Mutating a minibinder against a Myroides 23S rRNA-intervening sequence protein

The target, the 23S rRNA-intervening sequence protein from Myroides, or possibly one domain of it: MLKKEPKKTLEAWEKAMDLVTYLYKESVVDQSSDHADLIAHIRERVLKIPLSIELSTFENCILSDQLESTRRECALLHTCLMLAKDLGVLEEEIIDTLIERIETVNELVSGLIEEEENEWDKLLLRI

The starting binder, a helical design of 67 residues: SISRELAEKSAKRVYEGVQEVVDRRQAESGGKESPAEIYADAVSVLDQIAEEKELSDEVYQIAFDQL

Backbone model:
């Protein structure tokens, strides 16, 4: 099994952990709030992002299913944050920062997936 | 188990890759290979993928069994 690029995977994981930390620090709401359910859902979803990146390092797959899951979770979280923005759940600047950080994680993960796919395609053409 | 499921998924992708390469080679040869030559080609392609991707024994065996 070819090793994944450890520096790029670690960078994606670190950015995802920073995203989670920032979101938890900036999303404290009263449980009696009308928004509490949406915030709880967002918090649960964001945790999946660094966890799926970490799980990708243990996969026994040629092309990563866990990195694809990371991309899906980034997209789902982005939609949840757009709803939170439209409903005024959190300060708009906080939401905009979260969206930017999600995009950064998504770009790093997409690059990892593209590298895997390119190397597989090159191999099949060579042989 | 989860480990076995992942190995089966990898083996399926490997098998599909083997088939893609073999199909390409058959098209390039005009379809003149015998069944024995096609099987030998598939084993050769699998072995090359296994070396390049450092396939685990489990993934290799699952893919080989499908040839």
């Amino acid at each position: 099994m070819l090793k994944k690029e450890p520096k790029k995977t670690l960078e994606a994981w670190e950015k995802a952990m920073d995203l989670v930390t920032y979101l938890y620090k900036e999303s404290v709401v009263d449980q009696s709030s009308d928004h509490a359910d949406l915030i709880a859902h967002i918090r649960e979803r964001v945790l999946k992002i660094p966890l799926s990146i970490e799980l990708s390092t243990f996969e026994n797959c040629i092309l990563s299913d866990q990195l694809e899951s990371t991309r899906r979770e980034c997209a789902l979280l982005h939609t949840c944050l757009m709803l939170a923005k439209d409903l005024g759940v959190l300060e708009e600047e906080i939401i905009d920062t979260l969206i930017e950080r999600i995009e950064t994680v998504n770009e790093l993960v997409s690059g990892l997936i593209e590298e895997e796919e390119n190397e597989w395609d090159k191999l099949l053409l060579r042989i | 188990s989860i480990s076995r499921e992942l190995a089966e998924k990898s083996a399926k992708r490997v098998y599909e890759g083997v088939q893609e390469v073999v199909d390409r080679r058959q098209a390039e040869s005009g379809g003149k290979e015998s069944p024995a030559e096609i099987y030998a080609d598939a084993v050769s392609v699998l072995d090359q993928i296994a070396e390049e991707k450092e396939l685990s024994d489990e993934v290799y065996q699952i893919a080989f069994d499908q040839l």

The site has two main parts. The early turns of binder helix 1 meet a target loop around Asn60 and Ile62, next to the acidic Asp65. The far end of helix 1, together with helix 2, covers the target's hydrophobic C-terminal end: Trp120, Leu123, Leu124 and Ile127.

Structures and binding outcomes alike are in silico predictions from a model, not measurements. Each step mutates the template, meaning the best binder so far, and is judged against it.

1. If the binder is given Arg24 to Val and Lys53 to Arg, it is predicted to bind far worse. In the template, Arg24 hydrogen-bonds to the backbone of target Leu124 and Ile127, while Lys53 lies against target Ile62, Trp120 and Leu123. The variant cannot be placed reliably on the target. Valine's inability to make those bonds is one plausible cause.

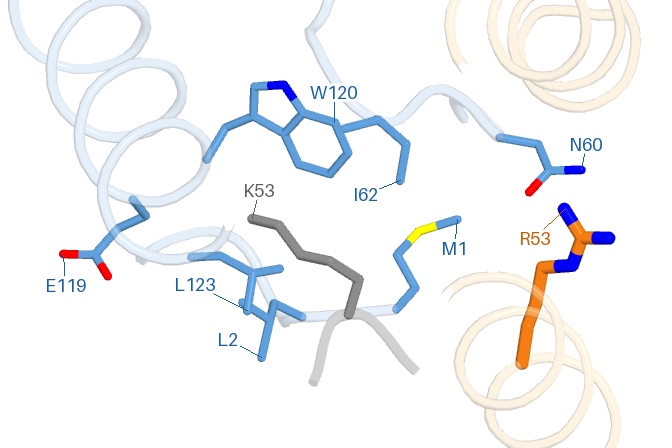
Lys53 to Arg overlaid on the template pose, with the old side chain gray, the new one orange and target residues, including Ile62, Trp120 and Leu123, blue. Only one of the repeated predictions is pictured each time, with dashes for its possible hydrogen bonds; a bond that most other predictions lack is treated as absent in the text.

2. Glu20 to Leu with Glu52 to Ala — predicted call: better. Glu20 only grazes target Leu124, and Leu20 has no lasting contact. On helix 2, Ala52 still rests against target Leu123 but gives up the glutamate's salt bridge to target Arg126. That bridge appears dispensable, though the contacts do not explain the gain. This variant becomes the template.

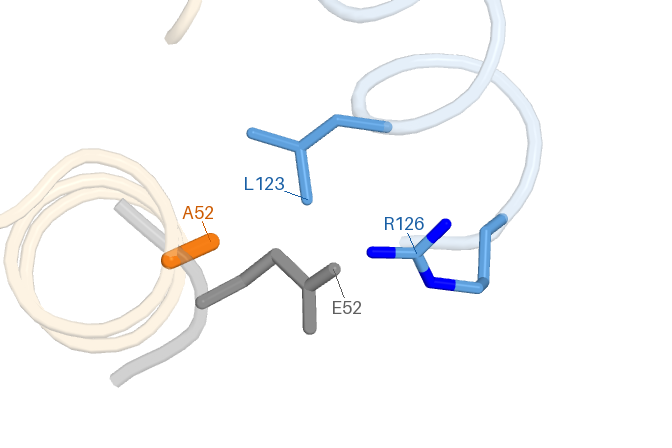
Glu52 to Ala, beside target Leu123 and Arg126.

3. Ser3 to Tyr and Arg25 to Ile, when placed in the template, shift predicted binding very unfavorably. These positions hold opposite ends of helix 1: Ser3 hydrogen-bonds to target Asn60, and Arg25 both touches target Ile127 and bonds to its backbone. No dependable complex emerges, so the trouble could lie at either end.

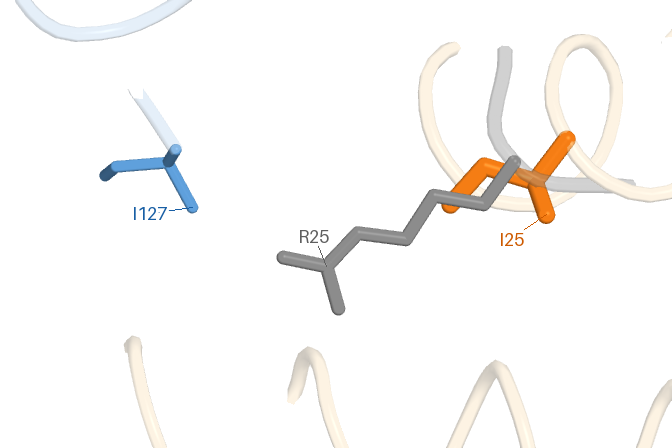
Arg25 to Ile, overlaid on the template pose beside target Ile127.

4. What Arg25 to Val and Glu58 to Lys do, basically, is greatly reduce predicted binding. Valine cannot replace the arginine's hydrogen bond to target Ile127, and lysine reverses the charge of a helix 3 residue that bonds to target Asn60. The model finds no convincing pose. Two failures now implicate Arg25, although neither changes it alone.

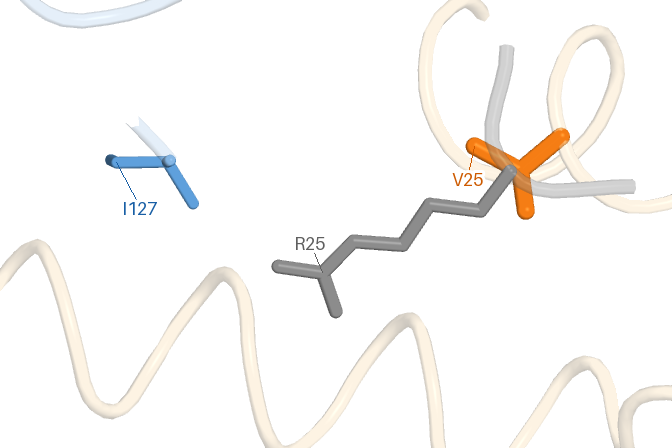
Arg25 to Val, overlaid on the template pose beside target Ile127.

5. Arg13 to Glu with Lys53 to Ile is expected to make a far looser binder than the template. There, Arg13 forms salt bridges with target Asp65 and Glu117, and Lys53 pairs with target Glu116 while leaning on target Trp120 and Leu123. The variant's placement is uncertain, but a glutamate facing two acidic groups would probably be repelled.

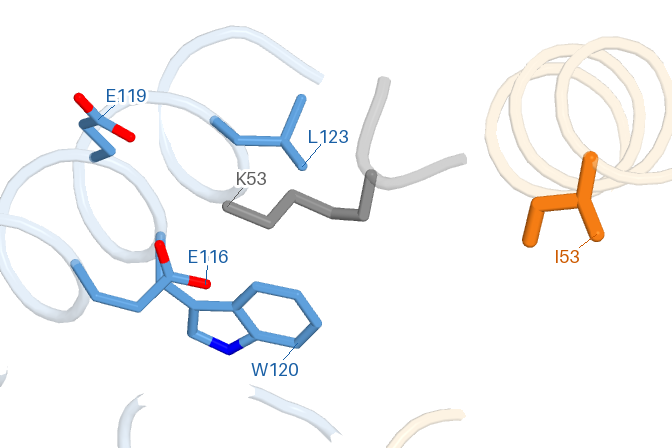
Lys53 to Ile, overlaid on the template pose near target Glu116, Trp120 and Leu123.

6. Introduced into the binder, Arg24 to Gln and Gln26 to Ser give a computed affinity that is compromised. Gln24 keeps neither of the arginine's bonds to the backbone of target Leu124 and Ile127, perhaps because it is shorter and uncharged. Position 26 makes no regular contact in either form, leaving position 24 the likelier cause. Binder Lys53 also loses its bridge to target Glu116.

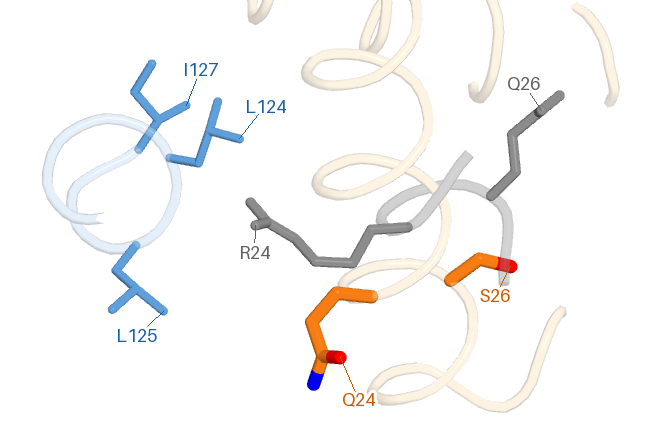
Arg24 to Gln and Gln26 to Ser, with target Leu124, Leu125 and Ile127.

7. Given Gln48 to Asn and Ile49 to Val, the binder is expected to bind much worse. On helix 2, Gln48 sits against target Ile127, and Ile49 against target Trp120 and Leu124. Each mutation removes just one carbon, yet no trustworthy pose remains, suggesting that this patch depends on side-chain reach.

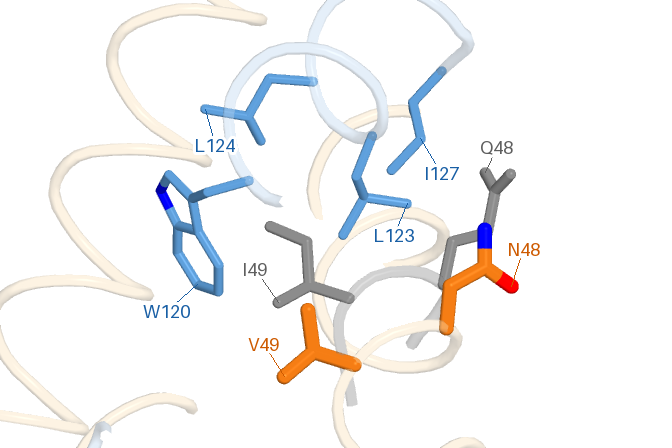
Gln48 to Asn and Ile49 to Val, overlaid on the template pose with target Trp120, Leu123, Leu124 and Ile127.

8. Val14 to Ile with Gln48 to Val — predicted call: far worse. Val14, midway along helix 1, only brushes target Ile62 and Trp120, while Gln48 meets target Ile127. Without a reliable complex, the reasons are guesses: isoleucine may crowd position 14, or valine may be too short and too poor a helix former at 48.

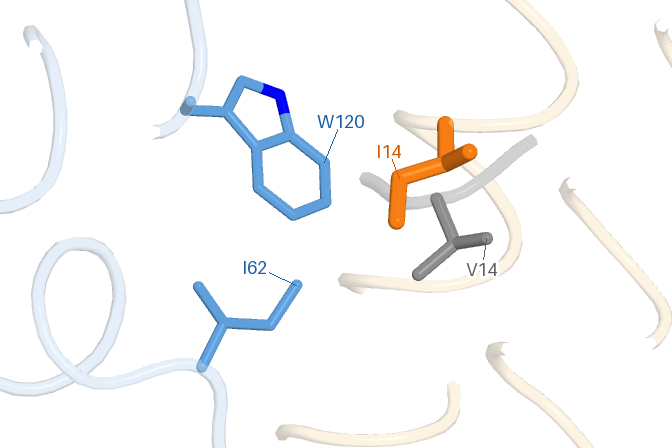
Val14 to Ile, overlaid on the template pose near target Ile62 and Trp120.

9. Leu6 to Val and Val45 to Leu, placed in the template, shift modelled binding unfavorably. Both keep their partners, target Cys61 for position 6 and target Ile127 for position 45. However, binder Ile49 trades target Leu124 for Ile127. The larger Leu45, one helical turn away, may be disturbing its neighbor's fit.

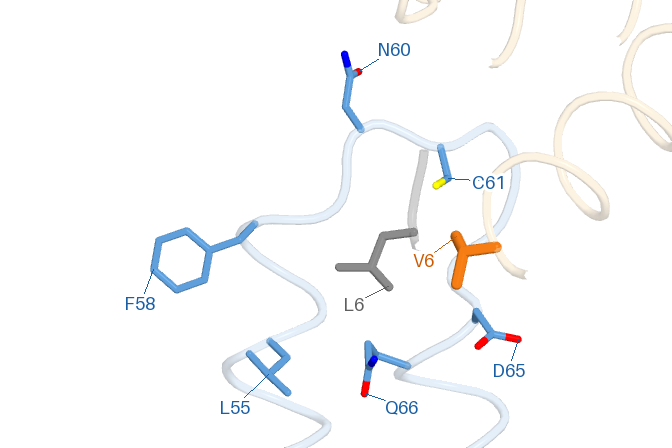
Leu6 to Val, among target residues including Phe58, Asn60, Cys61 and Gln66.

10. The basic effect of Ser3 to Thr and Ser56 to Leu is a steep drop in predicted binding. Both serines hydrogen-bond to target Asn60, and Ser56, in the loop before helix 3, also touches target Glu59. The variant has no credible pose. Threonine keeps a hydroxyl whereas leucine does not, which points tentatively to position 56.

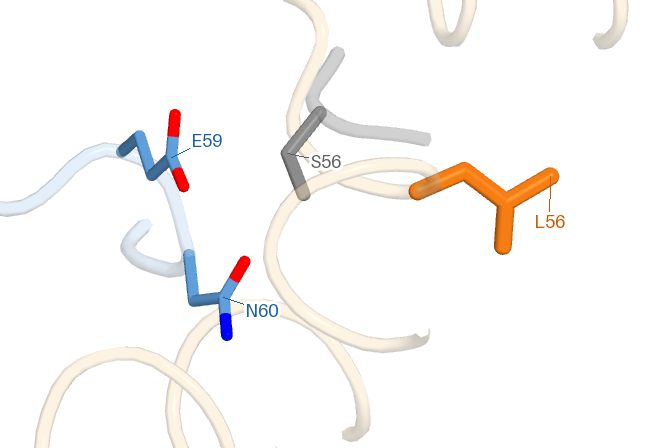
Ser56 to Leu, overlaid on the template pose beside target Glu59 and Asn60.

11. Lys32 to Arg with Ala52 to Glu is predicted to make the binder looser than the template. Loop position 32 has no steady partner either way. Glu52 restores the salt bridge to target Arg126, but binder Val45 loses target Ile127, binder Ile49 moves from target Leu124 to Ile127, and binder Lys53 loses its bridge to target Glu116. A new salt bridge may not repay the rearrangement around it.

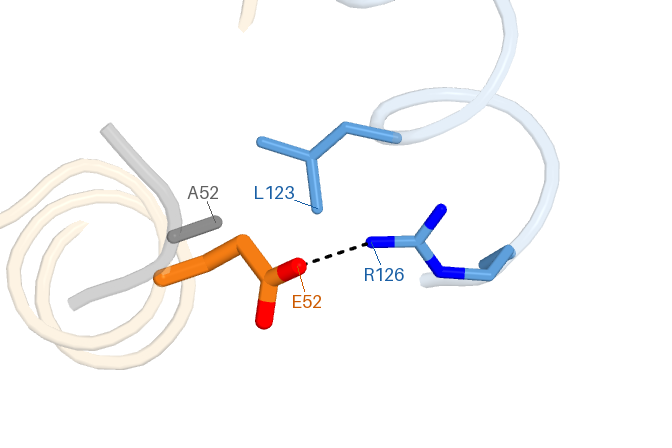
Ala52 to Glu, beside target Leu123 and Arg126.

12. Introduced together, Val21 to Trp and Ile49 to Phe leave the predicted affinity severely compromised. Val21 nestles against target Leu124 and Ile127, and Ile49 against target Trp120 and Leu124. The new contacts cannot be read with confidence. Both replacements are hydrophobic, but their rings are probably too bulky for this space.

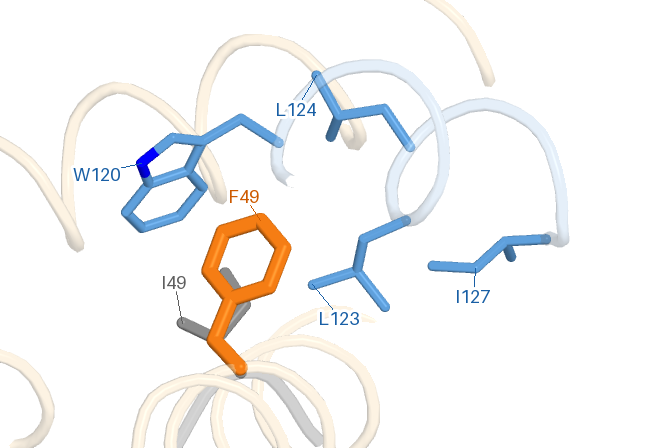
Ile49 to Phe, with target Trp120, Leu123, Leu124 and Ile127.

13. If the binder receives Ser3 to Glu and Lys53 to Met, it is predicted to bind better. Glu3 gives up the serine's side-chain bond to target Asn60, keeps the backbone one and adds contact with target Phe58. Met53 forfeits the bridge to target Glu116, but retains target Trp120 and Leu123 and also reaches target Met1, Leu2 and Ile62. Binder Arg13 leaves target Trp120. A flexible, nonpolar chain seems suited to the cluster around position 53, though either mutation could supply the gain. Both are carried into the template.

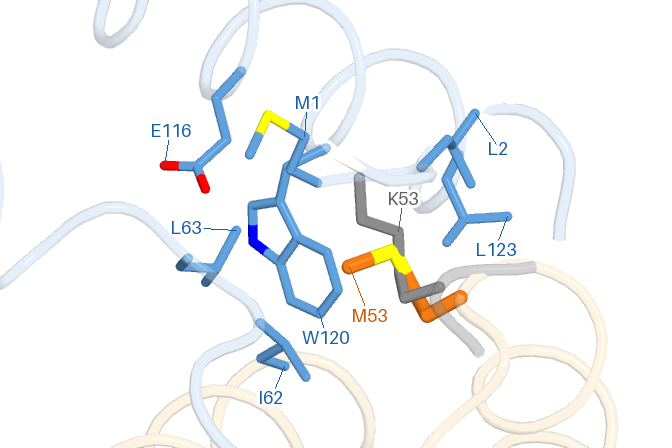
Lys53 to Met, among target residues including Met1, Leu2, Ile62, Trp120 and Leu123.

14. Gly17 to Asp with Glu54 to Gly — computed call: far worse. Gly17 on helix 1 just skims target Trp120 and Leu124. Asp17 holds no contact, nor does loop position 54 before or after. The binder shifts, parting its Leu6, Arg13 and Arg25 from their packing with target Gln66, Leu63 and Ile127, respectively. A charge beside hydrophobic residues, or a floppier loop, could be responsible.

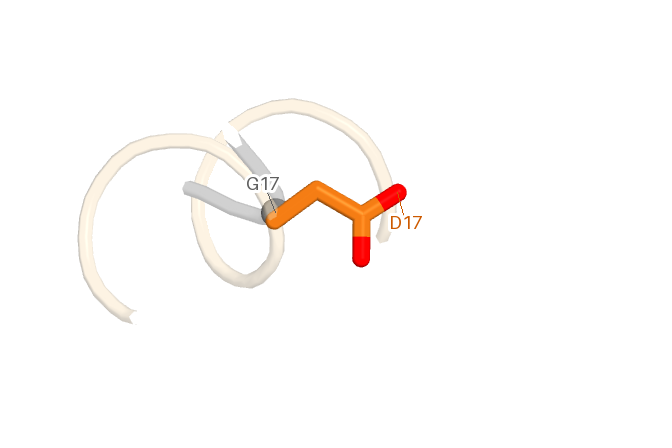
Gly17 to Asp, with the template overlaid on the variant's pose and no target residue close enough to draw.

15. Gly17 to Asp and Arg25 to Lys, when added to the template, move predicted binding sharply in the unfavorable direction. No reliable pose is found. Aspartate again adds bulk and charge near target Trp120 and Leu124, while lysine, though positive, may not reproduce the arginine's hold on target Ile127. The two effects cannot be separated.

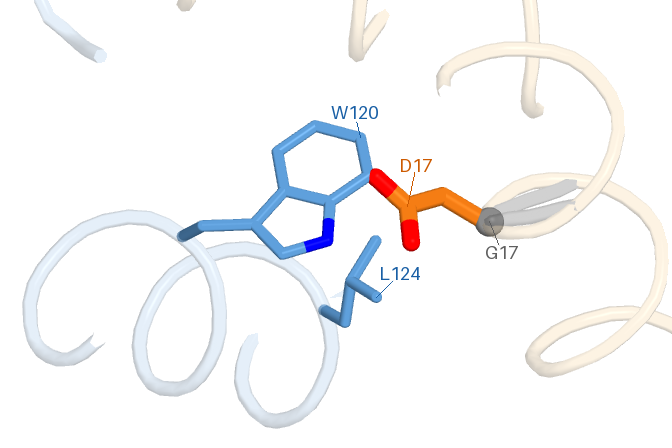
Gly17 to Asp, overlaid on the template pose near target Trp120 and Leu124.

16. What Lys9 to Arg and Glu54 to Gly do is cut modelled binding heavily. Lys9 lightly contacts target Asp65 and Gln66, whereas Arg9 finds no stable partner. The pose changes: binder Glu3 loses its backbone bond to target Asn60, and binder Leu6 leaves target Phe58 and Asn60. Gly54 has no steady contact, so any effect is presumably indirect, through the loop.

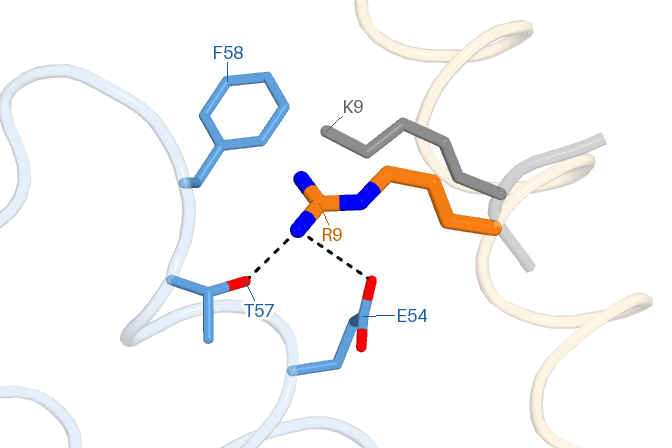
Lys9 to Arg, with the template overlaid on the variant's pose near target Glu54, Thr57 and Phe58.

17. Ala7 to Glu with Lys9 to His is expected to make a much looser binder than the template. His9 gains a hydrogen bond and packing with target Asp65, but binder Arg13 loses its salt bridge to that residue. Glu7 drops the alanine's contact with target Asn60, and binder Glu3 and Leu6 lose their links to it too. Glutamate may be too large here, and histidine may compete with binder Arg13.

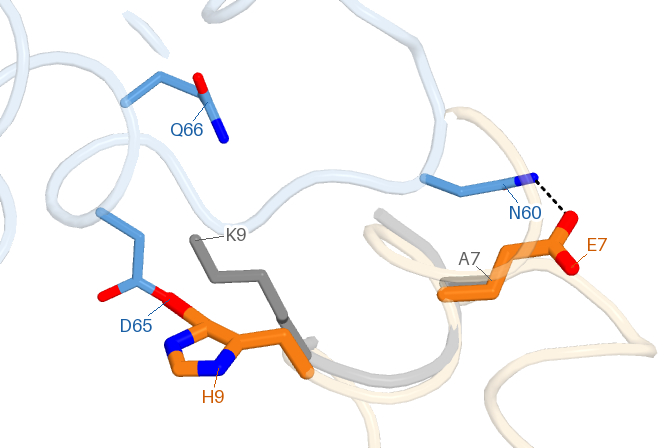
Ala7 to Glu and Lys9 to His, with target Asn60, Asp65 and Gln66.

18. Introduced into the binder, Glu54 to Gly and Phe64 to Arg give a lower predicted affinity. Neither position, in the loop or on helix 3, engages the target steadily before or after. Even so, binder Leu55 loses target Ile62, binder Arg13 swaps target Leu63 for Ile62 and Ser64, and binder Leu6 gains target Cys61. Every variant with Gly54 has fared worse, hinting that this loop supports the interface, although that mutation never appears alone.

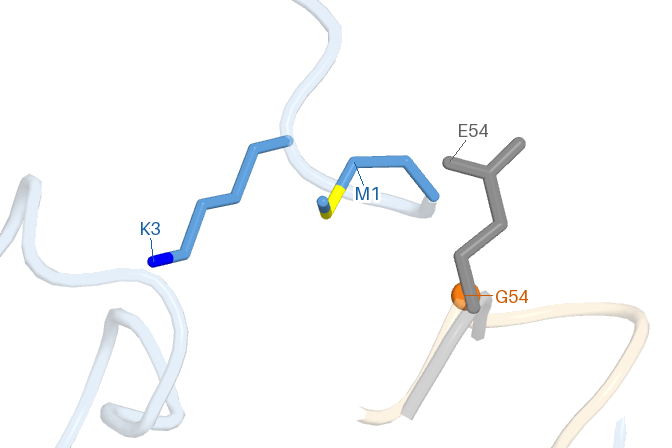
Glu54 to Gly, with target Met1 and Lys3.

The best design overall is the template from step 13, carrying Ser3 to Glu, Glu20 to Leu, Glu52 to Ala and Lys53 to Met. It is predicted to bind better than the starting binder, and its interface is modelled with confidence.

Its sequence: SIERELAEKSAKRVYEGVQLVVDRRQAESGGKESPAEIYADAVSVLDQIAEAMELSDEVYQIAFDQL

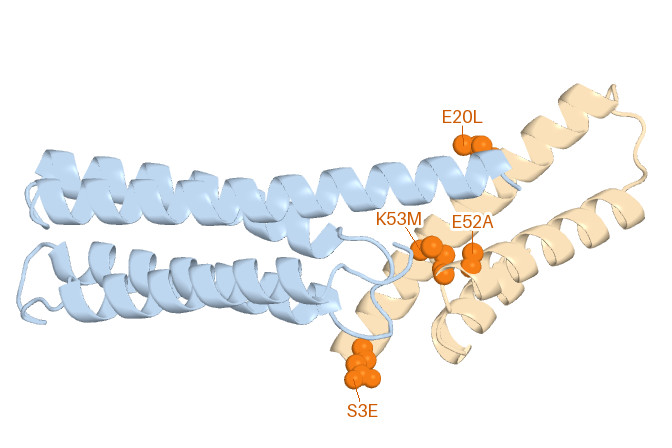
The whole final complex, with the target pale blue, the binder pale orange and the side chains that differ from the start as orange spheres.

Because the mutations come in pairs, preferences at single positions remain inferences. At the target's loop, the predictions favor a close, polar fit. Binder Ser10, Ser56, Glu58 and the backbone at position 3 hydrogen-bond to target Asn60, with binder Leu6 and a small Ala7 packed alongside. Binder position 13 is best left as arginine, facing target Asp65 and Glu117.

At the target's C-terminal end, they favor moderately sized nonpolar side chains, as in binder Val21, Val45 and Ile49, with a small Ala52 and a flexible Met53. Binder Gln48 rests on target Ile127, and binder Arg24 and Arg25 supply long hydrogen-bond donors for the target's terminal backbone. Salt bridges from binder positions 52 and 53 appear expendable.

The predictions argue against replacing the binder's arginines at 13, 24 and 25, placing aromatic rings at 21 and 49, shortening 48 and 49, adding acids at 7 or 17, removing the hydroxyl at 56, or putting glycine at 54.